Side-chain variants of a minibinder against ThiS

A phenylalanine in the C-terminal tail marks this site on the Clostridium sulfur carrier protein ThiS, beside a hydrophobic patch bordered by charged residues. Every structure and effect described here is computed, not measured, and comes from comparing predicted interfaces.

Target: MQVNGKEYALKENRSLIDLLRELKVDPNRIVVEINYEIVNREDIEGRLLNEDDSIEIISFMGGGSR

Starting binder, 84 residues: GPLTPEQQRAYAIAEILGAFLEKRQGFNPQEVEDFKQDLVRELFKLYARPGATPREVFSLIIKVMKKHIRRAKARQAAEAKLNQ

Mutations and numbered positions belong to the binder, which meets ThiS mainly through helices 1 and 3. Three-letter residue names belong to the target unless marked as the binder's.

Design 1, F20I/R24W/F58W/K66W, replaces a phenylalanine against Ile38 and Ile58, an arginine paired with Glu33 and Glu56, a phenylalanine by Asn28 and Phe60, and a lysine hydrogen-bonded to Asn40. It ranks lower than the start. No reliable pose emerges, so lost salt bridges and excess bulk are only possible explanations.

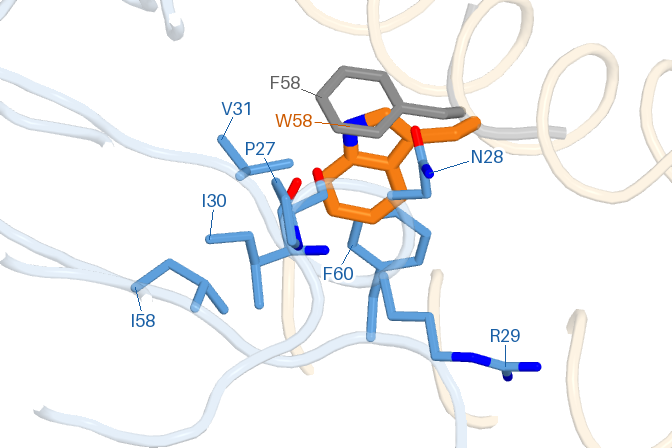
F58W laid onto the starting pose near target Asn28 and Phe60, with the old side chain gray, the new one orange and target residues blue. The close-ups each come from a single predicted structure, whose polar contacts are dashed; the text goes by what most predictions agree on, which may be fewer bonds.

In design 2, I13W/Q25N/K66W/I69W, the original residues touch Phe60 (position 13), hydrogen-bond to Glu33 and the Tyr36 backbone (25), and rest on Ile38 (66 and 69). Predicted binding is weaker. The binder's placement is uncertain; three tryptophans may be too large for these surfaces.

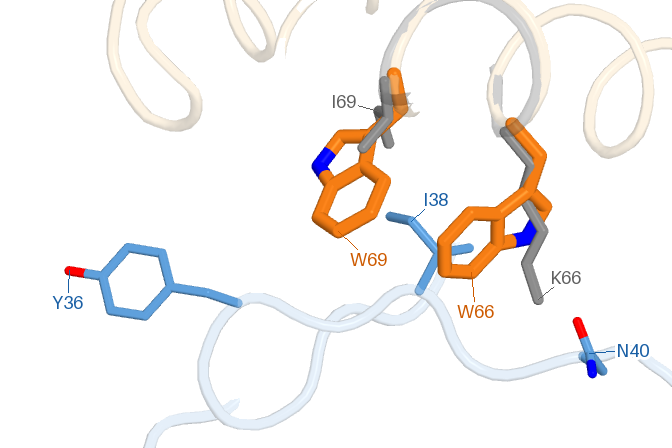
K66W/I69W laid onto the starting pose beside target Tyr36, Ile38 and Asn40.

Design 3, F58S, removes a helix 3 ring that contacts Pro27, Asn28, Arg41, Ile44 and Phe60. Computed binding goes up sharply, making this the best design so far. Serine touches just Asn28 and Arg41, while binder Ile62 trades Val31 for Arg41. The ring probably crowded these target loops, despite its many contacts.

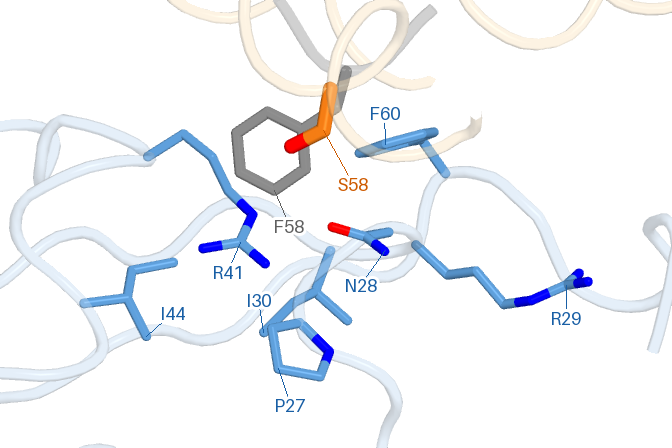
F58S among target Pro27, Asn28, Arg41, Ile44 and Phe60.

With F58S carried forward, design 4 adds I16M/R24V/R55N/S58Y. Position 16 lies on Ile58 and Phe60, 24 bridges Glu33 and Glu56, and 55 and 58 touch Arg41. The variant ranks far lower and has no dependable pose. Tyrosine may restore the crowding at 58, and valine cannot form salt bridges, but neither effect is isolated.

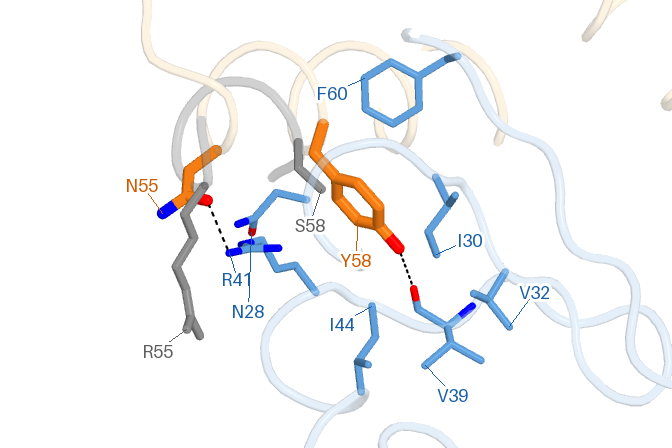
S58Y/R55N near target Asn28, Arg41 and Phe60.

Design 5, R9Q/I13F/F20R/K66I, alters contacts with Met61 (position 9), Phe60 (13), Glu33 and Ile58 (20), and Ile38 and Asn40 (66). Predicted binding is much weaker. The arginine at 20 pairs with Glu56, but position 9 loses steady contact, 66 loses its hydrogen bonds and binder Ile62 leaves Ile38. A new salt bridge apparently cannot offset the combined losses.

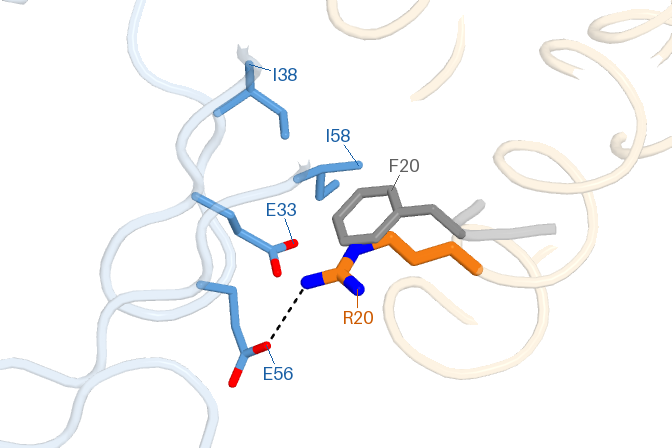
F20R with target Glu33, Ile38, Glu56 and Ile58.

Design 6, K73R, changes a helix 3 lysine that has no lasting target contact. The ranking is essentially unchanged, and design 3 stays ahead by default. Arginine reaches Glu37 and the Tyr36 backbone, though the cost of taking these polar groups out of water may cancel the gain.

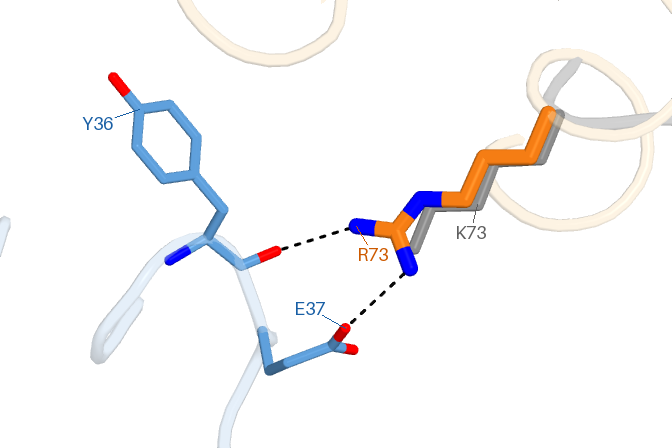
K73R beside target Tyr36 and Glu37.

Design 7 carries I13L/I16M/P54L/K66L, replacing two isoleucines on Phe60, a proline on Asn28 and the lysine bonded to Asn40 and the Ile38 backbone. Computed binding goes down steeply. Positions 13 and 16 keep their partners, 54 moves to Arg29 and Met61, and 66 retains only Ile38 packing. Binder Arg9, Leu17 and Ser58 lose Met61, Phe60 and Asn28, respectively, suggesting that shape matters here as well as hydrophobicity.

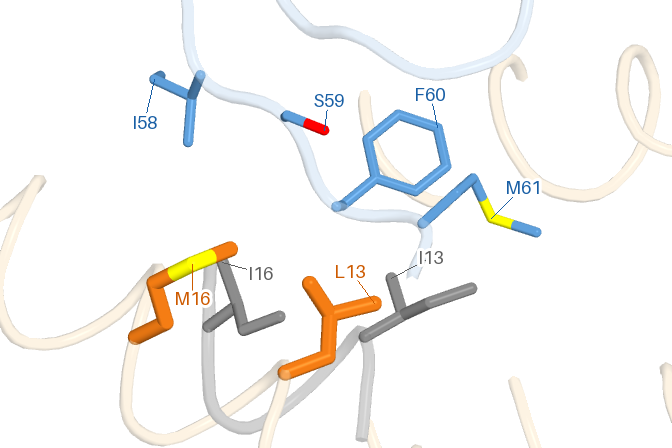
I16M/I13L against target Ile58, Phe60 and Met61.

Design 8, R9N/P54K/S59R/I69M, changes residues that touch Met61, Asn28, Arg41 (faintly) and Ile38, respectively. It ranks far below design 3. In a shifted pose, position 9 bonds to the Gly62 backbone and 59 pairs with Glu42, but the lysine at 54 sits near Arg29, where repulsion may contribute.

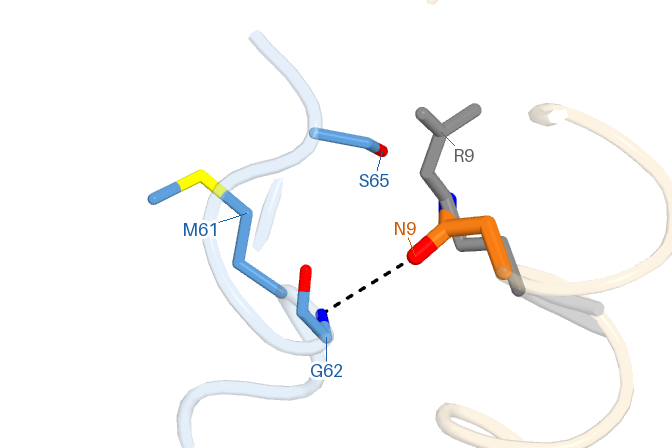
R9N near target Met61, Gly62 and Ser65.

Design 9, I13A, shortens a helix 1 side chain resting on Phe60. Predicted binding is far weaker. The binder adopts a different pose, with the alanine on Ile38, so isoleucine against Phe60 probably helps fix its orientation.

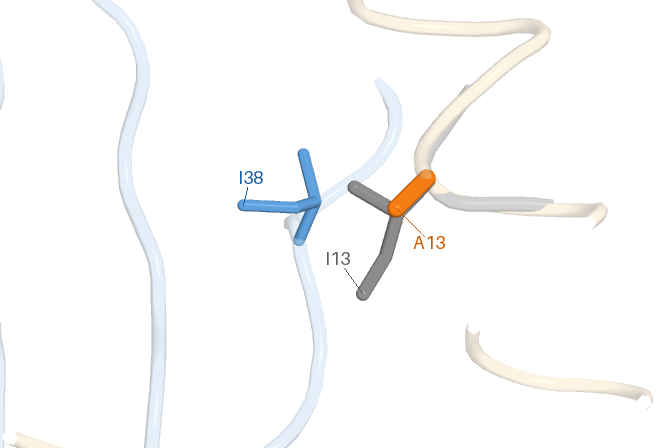
I13A by target Ile38, with the old binder laid onto the new pose.

In design 10, P54L/S58T/K66V/K73R, the old residues at 54 and 58 touch Asn28, 66 bonds to Ile38 and Asn40, and 73 has no steady partner. It ranks higher and becomes the best design so far. Leucine reaches Met61 and Arg66, threonine bonds to the Asn28 backbone and touches Phe60, valine rests on Ile38, and arginine engages Tyr36 and Glu37. Wider coverage of the tail may help, though credit cannot be divided; K73R alone was neutral.

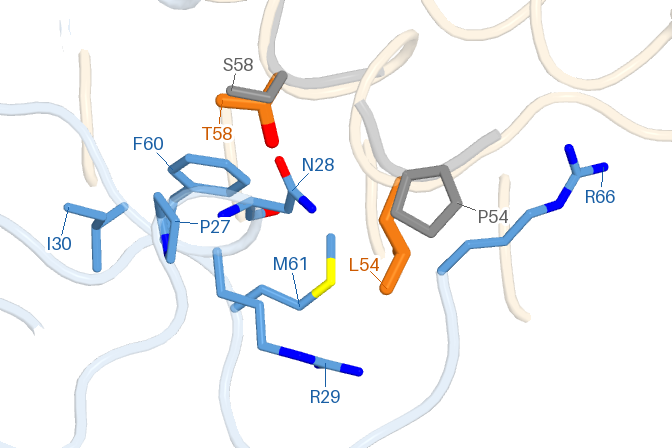
S58T/P54L with target Asn28, Phe60, Met61 and Arg66.

Built on design 10, design 11 adds E6Q/L17F/R24M/I62V. Position 6 pairs with Arg66 and 24 with Glu33 and Glu56, while 17 lies on Ile58 and Phe60 and 62 on Ile38, Asn40 and Arg41. Computed binding goes down markedly. No trustworthy pose remains; removing the charges behind those salt bridges is one plausible cause.

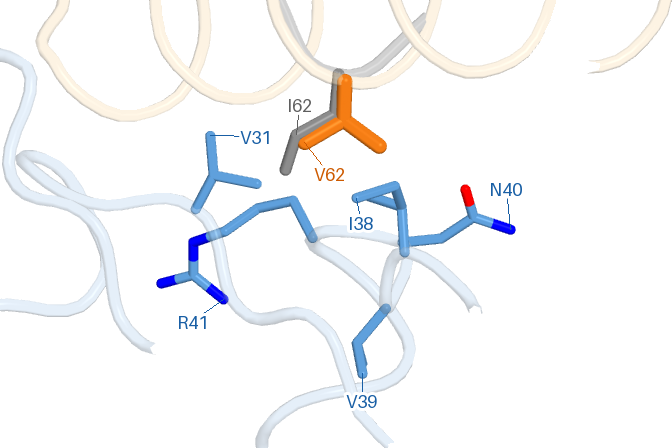
I62V laid onto the earlier pose near target Ile38, Asn40 and Arg41.

Design 12, Q25H, replaces the helix 1 glutamine bonded to Glu33 and the Tyr36 backbone. Predicted binding holds about level, and the mutation is not kept. Histidine preserves the Glu33 bond but not the other, and binder Met65 gains contact with Ile38, so small gains and losses may balance.

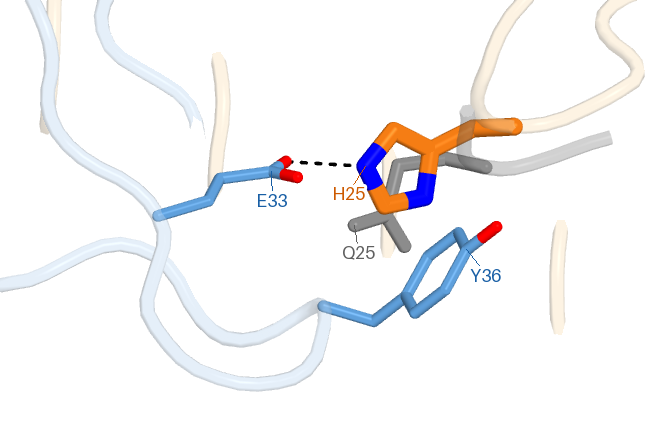
Q25H beside target Glu33 and Tyr36.

Design 13, K23R/T58S/I62P/V66K, changes a helix 1 lysine without a steady partner, the threonine bonded to Asn28, and two helix 3 residues on Ile38. Predicted binding is stronger than for design 10, and all four mutations are carried forward. Arginine pairs with Glu56, serine touches Asn28 and Arg41, proline meets Ile38 and Asn40, and lysine regains its hydrogen bonds. Binder Leu17 also reaches Val31, and binder Leu54 reaches Asn28 and Arg29. The new salt bridge or a subtle reseating may explain the gain; proline usually strains helices, and its own effect is unknown.

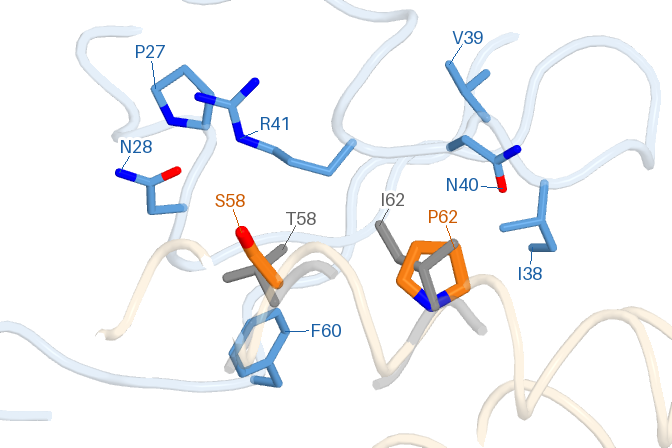
T58S/I62P among target Asn28, Ile38, Asn40 and Arg41.

Design 14, R9Y/R24Y/I61S/I69L, replaces arginines contacting Ser65 and Arg66 (position 9) and Glu33 and Glu56 (24), plus isoleucines on Phe60 and Ile38. It ranks much lower and cannot be placed with confidence. Lost charge pairing and less hydrophobic cover for Phe60 could both contribute.

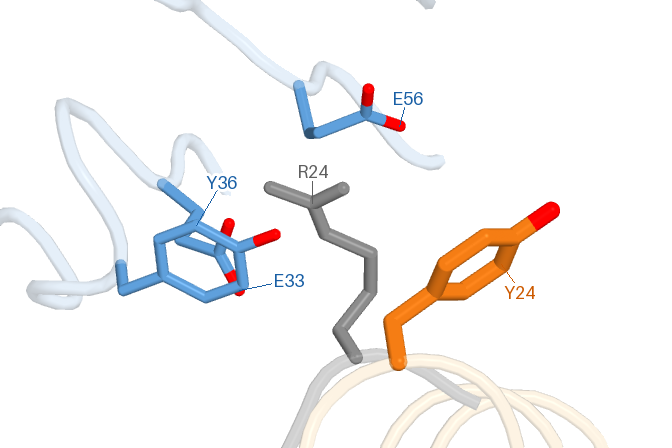
R24Y laid onto the earlier pose near target Glu33, Tyr36 and Glu56.

Design 15, K66V, exchanges the lysine bonded to Asn40 and the Ile38 backbone. Computed binding scarcely moves, and lysine stays. Valine keeps the Ile38 packing without the hydrogen bonds, which suggests that they add little and that V66K did not drive the gain in design 13.

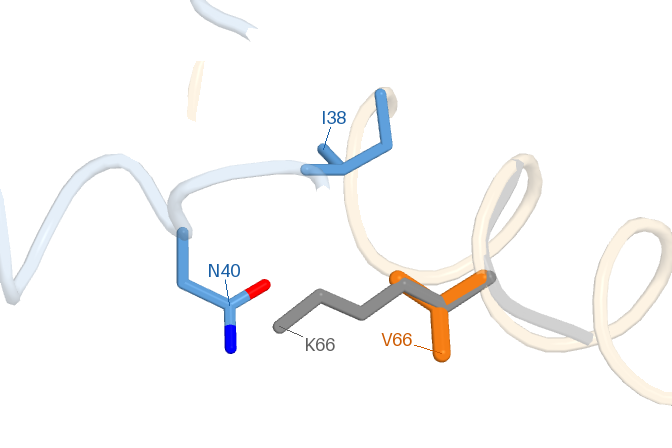
K66V against target Ile38 and Asn40.

In design 16, E22R/R55Y/P62V/K63E, position 22 starts without a steady contact, 55 touches Asn28 and the like-charged Arg41, 62 meets Ile38 and Asn40, and 63 pairs with Glu42. It ranks about level with design 13 and is not adopted. Tyrosine lies on Arg41 and valine on Ile38, while positions 59 and 63 both lose Glu42. Relief of repulsion may offset those losses.

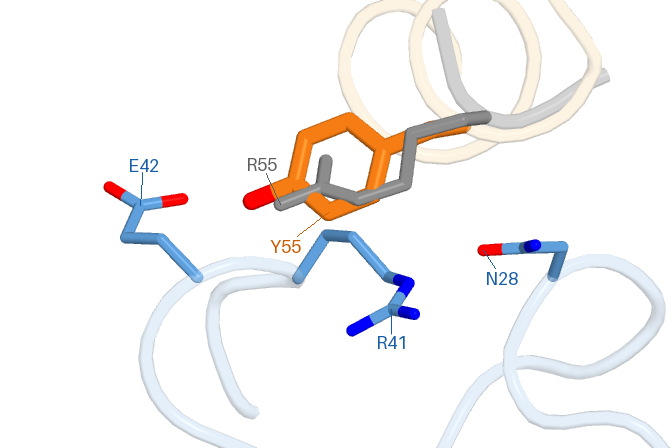
R55Y near target Asn28, Arg41 and Glu42.

The overall best is design 13, which carries K23R/P54L/F58S/I62P/K73R, has a confidently predicted interface and ranks far higher than the start.

Final sequence: GPLTPEQQRAYAIAEILGAFLERRQGFNPQEVEDFKQDLVRELFKLYARPGATLREVSSLIPKVMKKHIRRARARQAAEAKLNQ

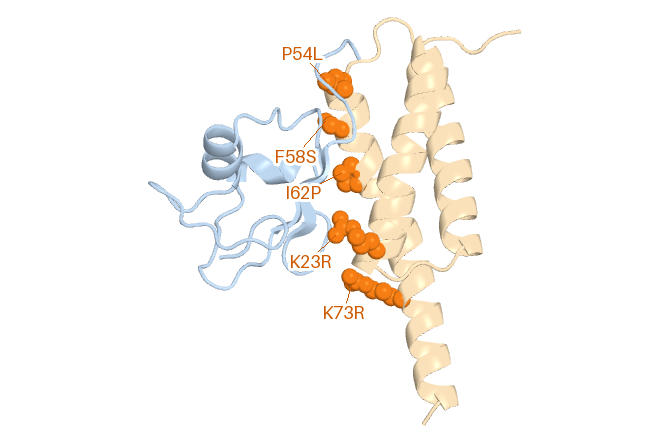
The final complex, with the target pale blue, the binder pale orange and side chains that differ from the start as orange spheres.

The predictions favor a closely fitted hydrophobic center: binder Ile13, Ile16, Leu17 and Ile61 around target Phe60, binder Phe20 on target Ile58, and positions 62, 66 and 69 on target Ile38. Single mutations give the clearest support to isoleucine over alanine at 13 and a small residue over phenylalanine at 58. At the rim, the favored designs keep binder Arg24 against target Glu33 and Glu56; every variant lacking it ranks lower, though always alongside other mutations. Arginine at 23 and leucine at 54 belong to favorable combinations, while 25 accepts glutamine or histidine and 66 lysine or valine. The predictions argue against aromatic bulk at 58, trimming the side chains around Phe60, and counting on an extra peripheral salt bridge alone to strengthen binding.